User: The binder covers a patch of helix, strand and loop on a putative Se/S carrier protein-like domain-containing protein from Eubacteriales.

Target: MEYYYAGVEIRSHAFILERRLKDEGIKCEITYMPRELMTDLCNLGVRFQHENLRKAIDIIRHLGLPGCKLYKEVVTPDRLYYYDIHV

Starting minibinder: QKKLKKLSLEEFESEEEFLDYFFEFYRKVIKVFYKRRGAKGFPNLSEEELRRRMRFFLFGDVSEFSEVEREFEEDFLEAYKSYQ

Predicted structure:
């Protein structure tokens, strides 16, 4: 199961994004960002599954939330990796 | 005018307008959460203090959070997720 995290600069934007995604039928949740992805400004983001990736990207681009960044979570036997998805 | 496409970040003209909307929603969530959890949950806060804490939660820098703000964050997120 592949997961993605959308990080935001302002915590209220995480709730806006979550609501917009859910309104479009995307299963997602507000979550603490992985520690290595947290910023001094914001520790929250939105987590969702790969099956919704393209639709979520379109929504994120439409919203234009300042500093919003999308990450793919990759699970290996040894560790978790996170890498940027361009939006 | 296409009212069906107005549900976005543009719906709120200010932080205060967003806070008003979110506070009304959050009050309902908190009441349901406390009712289901019994005596556990948020402290018995006045509406004024609850709104002040919610403002810091929504718009404040995480690096500036004190113990009060961090405790509110944990309690609110638990209540919010429980309501979802």
């Amino acid at each position: 199961m592949e997961y993605y995290y959308a990080g935001v600069e302002i915590r209220s934007h995480a709730f806006i994004l979550e609501r917009r995604l859910k309104d479009e039928g995307i299963k997602c949740e507000i979550t603490y960002m992985p520690r290595e992805l947290m910023t001094d400004l914001c520790n929250l983001g939105v987590r969702f599954q790969h099956e919704n990736l393209r639709k979520a990207i379109d929504i994120i681009r439409h919203l234009g939330l300042p500093g919003c960044k999308l990450y793919k979570e990759v699970v290996t036997p040894d560790r978790l990796y996170y890498y940027d998805i361009h939006v | 005018q296409k009212k069906l496409k107005k549900l976005s970040l543009e719906e709120f003209e200010s932080e205060e307008e967003f806070l008003d909307y979110f506070f009304e929603f959050y009050r309902k969530v908190i009441k349901v959460f406390y009712k289901r959890r019994g005596a556990k949950g948020f402290p018995n806060l006045s509406e004024e203090e609850l709104r002040r804490r919610m403002r810091f939660f929504l718009f404040g820098d995480v690096s500036e959070f004190s113990e009060v703000e961090r405790e509110f964050e944990e309690d609110f997120l638990e209540a919010y997720k429980s309501y979802q």

How are substitutions in this binder judged?

Expert: Each candidate is compared with the template, the best design so far. All structures and effects are computed, and none is confirmed by experiment.

User: What does Glu73 to Leu do?

Expert: Glu73, in binder helix 3, forms a salt bridge with target Arg11 and hydrogen bonds with Tyr32 and Asn43. The substitution is expected to hurt badly. No reliable pose emerges, probably because leucine cannot satisfy those polar partners.

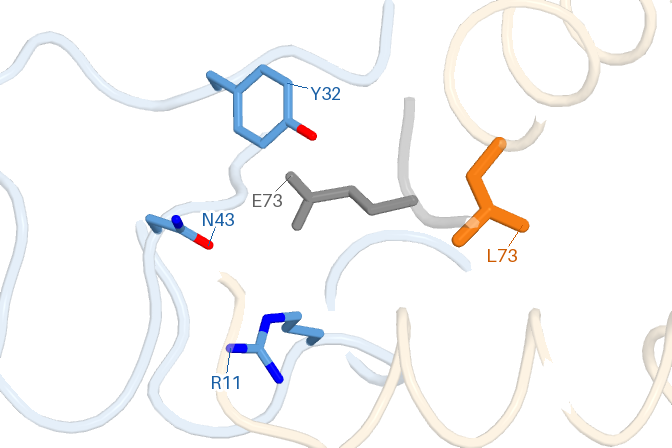
Glu73 to Leu beside target Arg11, Tyr32 and Asn43, with the old side chain gray, the new orange and the target's residues blue. Only one of the repeated predictions is pictured each time, with dashes for its possible hydrogen bonds; the text goes by what most predictions agree on, which may be fewer bonds.

User: And Val62 to Ala, Ser63 to Glu and Glu73 to Gln together?

Expert: Loop residue Val62 rests against target Arg11 and Leu41 through Asn43, Ser63 pairs backbones with target Asp40, and Glu73 holds the salt bridge. This candidate comes out behind in the prediction. The binder shifts, its loop loosens and the bridge disappears; either loss could contribute.

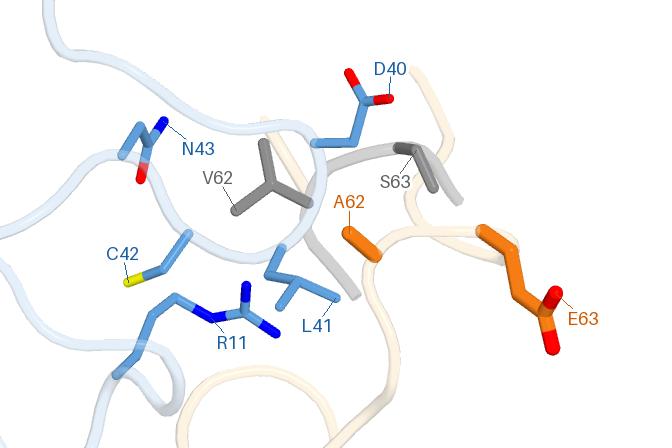
Val62 to Ala and Ser63 to Glu near target Arg11, Asp40 and Leu41.

User: What about Phe18 to Arg?

Expert: Phe18, in helix 1, lies against target Ser12 and Ile16. By the model, binding becomes less likely. Arginine hydrogen-bonds to Ser12 but leaves Ile16, suggesting that nonpolar cover matters more here.

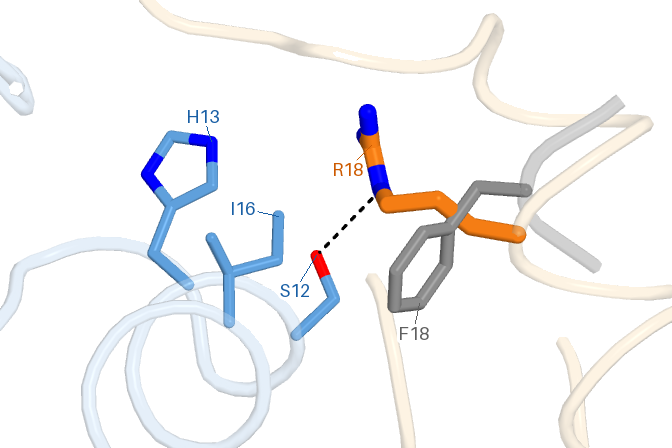
Phe18 to Arg beside target Ser12, His13 and Ile16.

User: Leu58 to Gln?

Expert: Leu58, in helix 2, nestles against target Ser12 and Phe15 and shares a backbone hydrogen bond with Ser12. Glutamine falls far behind in the prediction, with no dependable pose. Its amide probably suits this packed spot poorly.

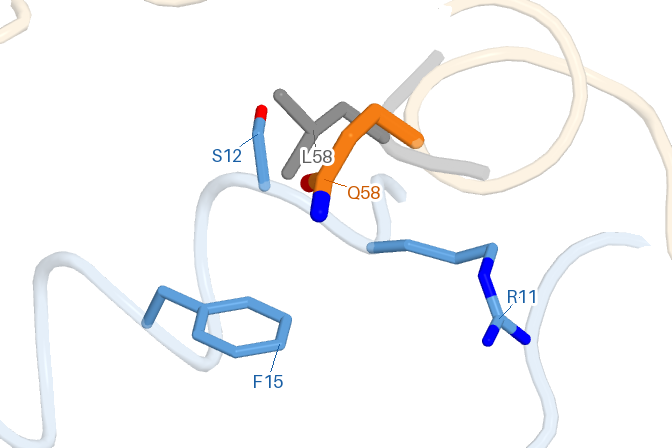
Leu58 to Gln beside target Arg11, Ser12 and Phe15.

User: How about Tyr21 to Gln, Phe57 to Ile and Tyr80 to Met?

Expert: Tyr21 has no lasting contact, Phe57 meets target Arg11, Phe15 and Leu44, and Tyr80 meets target Phe15 and Glu18. Together these are expected to hurt greatly. The binder's placement becomes uncertain, perhaps from losing aromatic rings around Phe15, though no substitution is isolated.

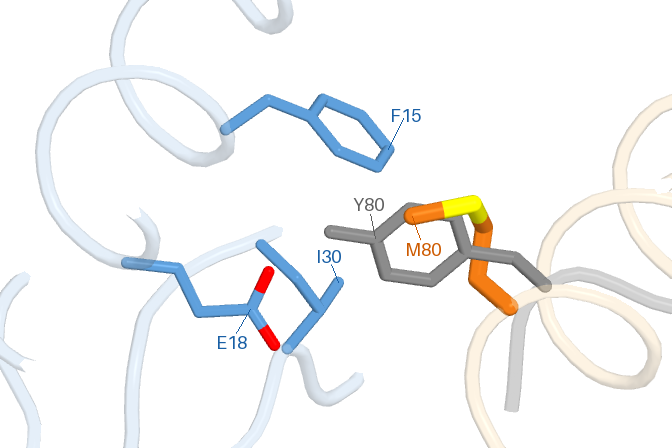
Tyr80 to Met, laid onto the template's pose, near target Phe15, Glu18 and Ile30.

User: Ser8 to Lys, Leu58 to Ala and Gln84 to Pro?

Expert: Ser8 and Gln84 only graze target Leu63 and Lys22, respectively, while Leu58 sits against target Ser12 and Phe15. The candidate is much less likely to bind, by the model, and has no trustworthy pose. Losing leucine's bulk is a plausible cause, though the others may contribute.

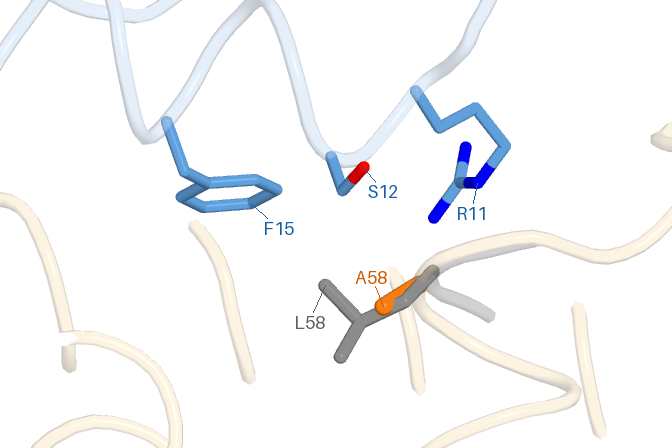
Leu58 to Ala beside target Arg11, Ser12 and Phe15.

User: What about Leu58 to Thr alone?

Expert: Leucine again starts against target Ser12 and Phe15. Threonine comes out far behind in the prediction, without a convincing pose. All three replacements are smaller or more polar, so the site seems to need a sizeable hydrophobic side chain.

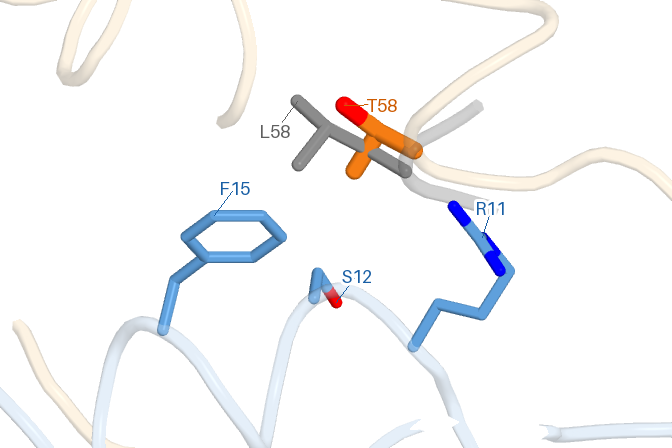
Leu58 to Thr beside target Arg11, Ser12 and Phe15.

User: Val62 to Asp?

Expert: Val62 leans on target Arg11 and pairs backbones with Leu41. This substitution is expected to help greatly and enters the template. Aspartate keeps the backbone bond and adds a second salt bridge to Arg11, the likely source of the gain. Binder Tyr26 also reaches target Phe15 and Glu18, while binder Arg70 lies near the like-charged Arg11.

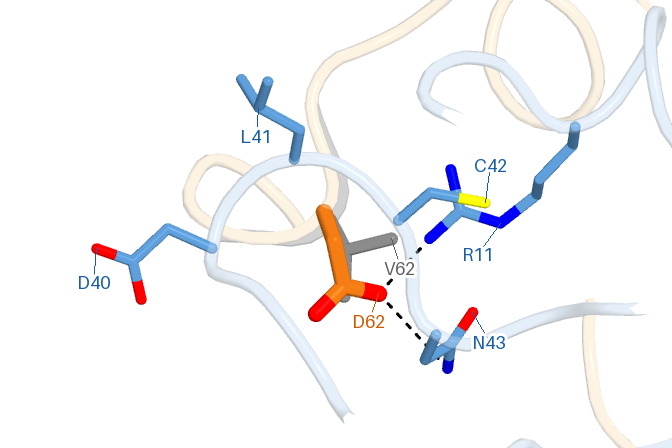
Val62 to Asp near target Arg11, Leu41 and Asn43.

User: And Glu73 to Gln alone?

Expert: Glu73 engages target Arg11, Tyr32 and Asn43. The model makes this candidate far less likely to bind. Glutamine hydrogen-bonds to all three but forms no salt bridge, which suggests the charge itself matters.

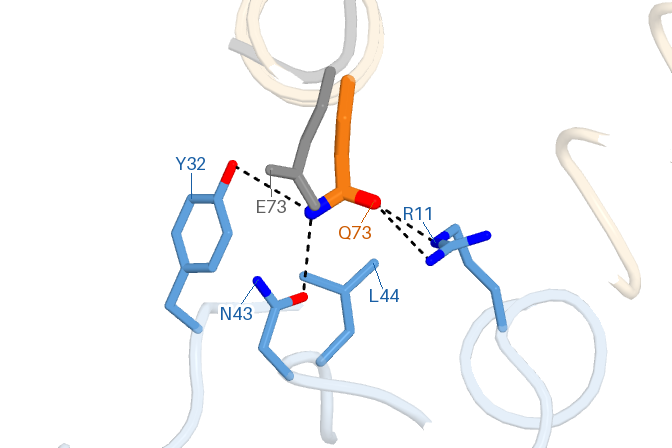
Glu73 to Gln beside target Arg11, Tyr32 and Asn43.

User: Phe25 to Gln, Tyr26 to Lys and Tyr80 to Ile?

Expert: Phe25 brushes target Arg19, both tyrosines contact target Phe15 and Glu18, and Tyr80 also reaches target Ile30. The prediction comes out about level, so the template stays. Ile80 keeps only the Phe15 contact, while Lys26 forms a salt bridge with Glu18 that may compensate.

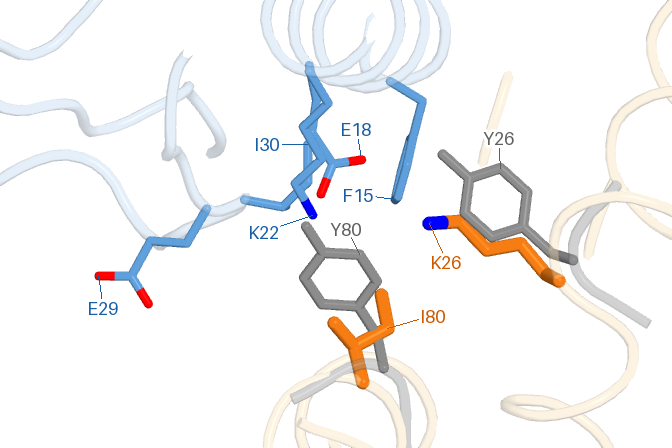
Tyr80 to Ile and Tyr26 to Lys near target Phe15, Glu18 and Ile30.

User: What of Glu11 to Asp, Asp61 to Glu and Phe76 to Leu?

Expert: Glu11 and Asp61 skim target Ile16 and Leu41, respectively, and Phe76 presses on target Phe15. The set is expected to hurt. Glu61 settles against Leu41, but Leu76 hardly reaches Phe15 and binder Tyr26 loses it, so thinner cover there may be responsible.

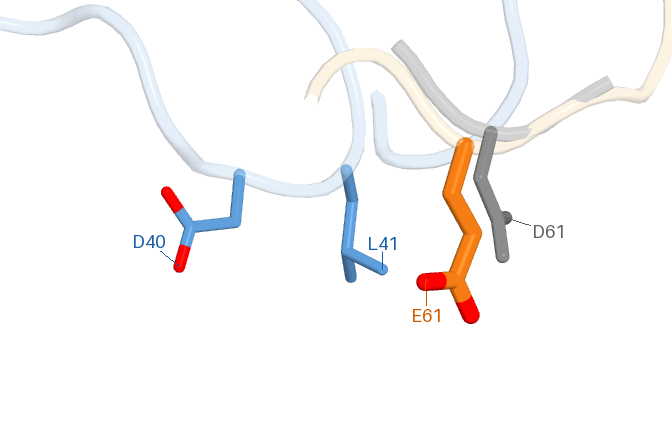
Asp61 to Glu beside target Asp40 and Leu41.

User: Ser8 to Gly, Phe25 to Asp and Asp62 to Glu?

Expert: Ser8 grazes target Arg20 and Leu63, Phe25 grazes target Arg19, and Asp62 holds target Arg11 and Leu41. This candidate lands far behind in the prediction. Glu62 keeps the salt bridge but loses the backbone bond to Leu41, and the binder moves. Its extra length may be the cause, though the other substitutions cannot be excluded.

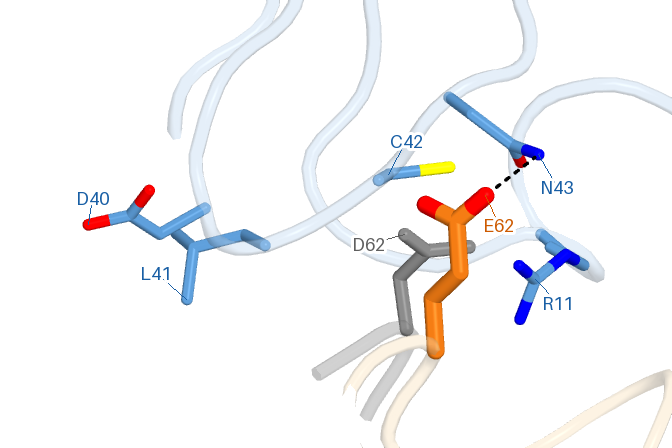
Asp62 to Glu near target Arg11, Leu41 and Asn43.

User: Lys6 to His, Leu7 to Ile and Gly60 to Ala?

Expert: All three sit in loops: Leu7 rests on target Arg20, which Lys6 brushes, and Gly60's backbone bonds to target Arg11. The candidate comes out ahead in the prediction and becomes the template. His6 makes no lasting contact, Ile7 skims target Ser12, His13 and Ile16, and Ala60 keeps the bond. Binder Asp61 and Asp62 gain contacts along target Asp40 to Cys42, so a better-seated loop may explain the joint effect.

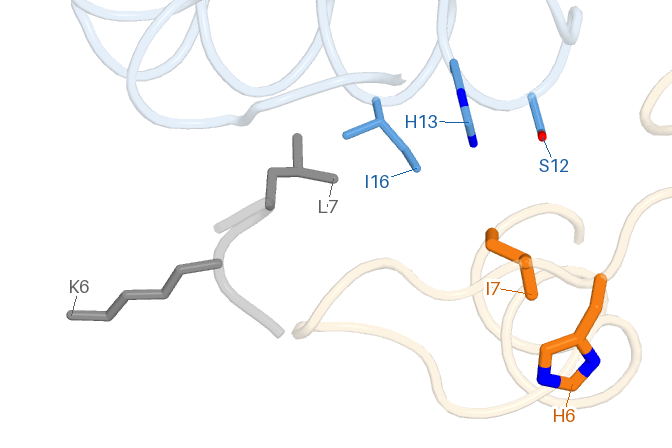
Leu7 to Ile and Lys6 to His near target Ser12, His13 and Ile16, with the old binder laid onto the new pose.

User: How about Tyr21 to Trp, Asp61 to Pro and Glu73 to Gln?

Expert: Tyr21 just reaches target Arg19, Asp61 lies on target Leu41, and Glu73 bridges to target Arg11. Binding is much less likely, by the model. Trp21 and Pro61 keep similar contacts, but Gln73 scarcely meets its partners, again implicating the lost charge.

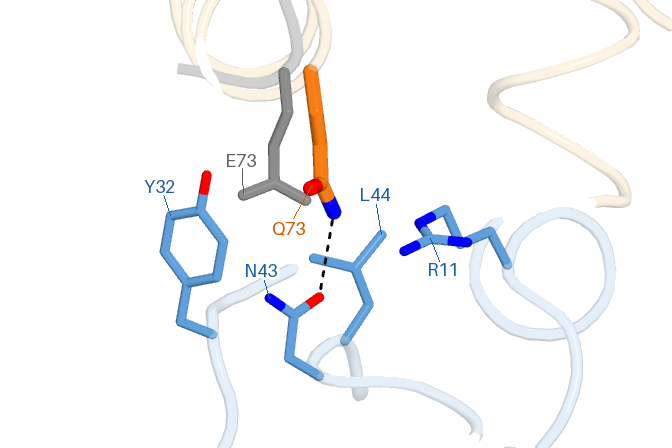
Glu73 to Gln near target Arg11, Tyr32, Asn43 and Leu44.

User: Phe12 to Trp?

Expert: This binder loop residue lightly touches target Ile16. The substitution is expected to hurt. Tryptophan touches just as lightly, and mixed changes elsewhere offer no clear explanation.

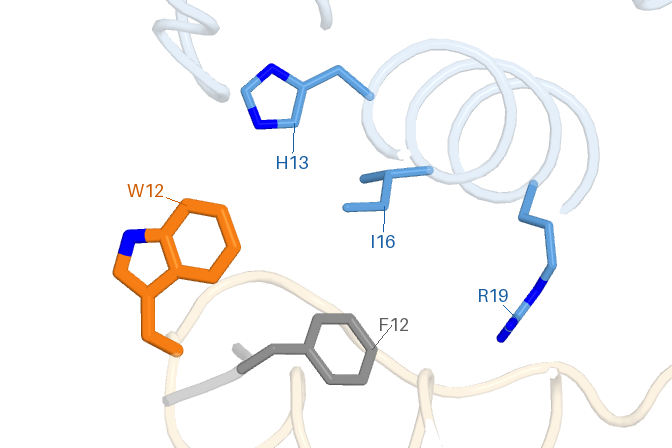
Phe12 to Trp near target His13, Ile16 and Arg19.

User: Leu19 to Ala, Phe65 to Met and Glu73 to Gln?

Expert: Leu19 has no stable target contact, while Phe65 lies against target Arg11, Glu73's salt-bridge partner. The prediction puts this candidate far behind, with no credible pose. Disturbing two partners of Arg11 is a likely reason.

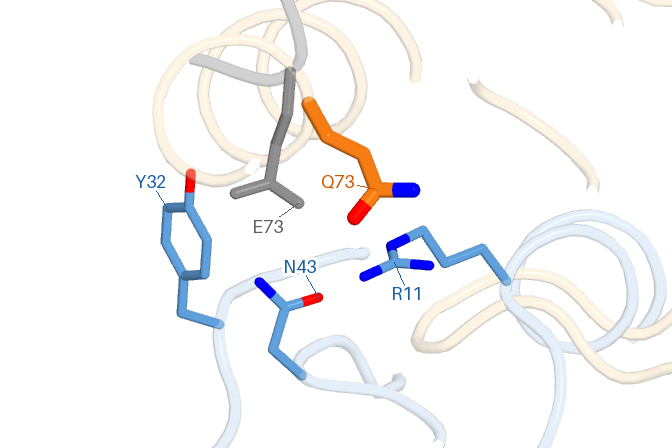
Glu73 to Gln, laid onto the template's pose, beside target Arg11, Tyr32 and Asn43.

User: Ile7 to Leu, Tyr26 to His and Ala60 to Gly?

Expert: Ile7 skims target Ser12, His13 and Ile16, Tyr26 contacts target Phe15 and Glu18, and Ala60's backbone bonds to target Arg11. These are expected to make little difference, so the template stays. Leu7 makes only glancing contacts, His26 disengages and Gly60 keeps the bond. None of the replaced side chains looks essential, although effects could cancel.

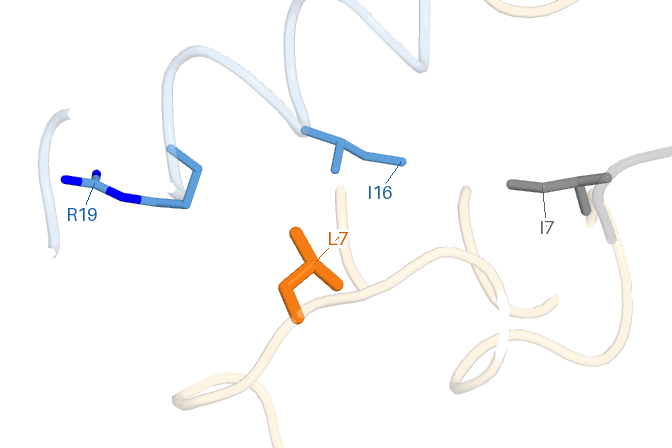
Ile7 to Leu near target Ile16 and Arg19, with the old binder laid onto the new pose.

User: Which design is best overall?

Expert: The one carrying Lys6 to His, Leu7 to Ile, Gly60 to Ala and Val62 to Asp. It comes out far ahead of the start in the prediction, with a confidently modelled interface.

Final sequence: QKKLKHISLEEFESEEEFLDYFFEFYRKVIKVFYKRRGAKGFPNLSEEELRRRMRFFLFADDSEFSEVEREFEEDFLEAYKSYQ

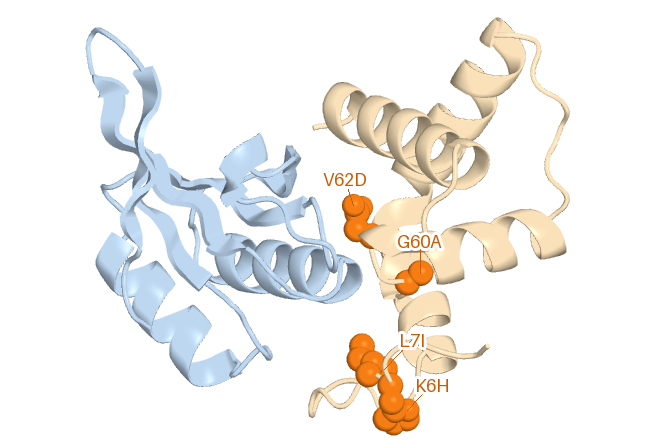
The final complex, with the target pale blue, the binder pale orange and side chains that differ from the start as orange spheres.

User: What does this target want from a binder?

Expert: The predictions favor two negative charges around target Arg11, supplied by binder Asp62 and Glu73, with the binder's loop backbone paired to target Asp40 and Leu41. They also favor hydrophobic cover over target Ser12, Phe15 and Ile16, from binder Leu58 and Phe18 and, less certainly, Phe57 and Phe76. Binder positions 25, 26 and 80 appear more tolerant, at least when changed together.

They argue against a neutral residue at binder position 73, a small or polar one at 58, arginine at 18, tryptophan at 12 and possibly the longer glutamate at 62.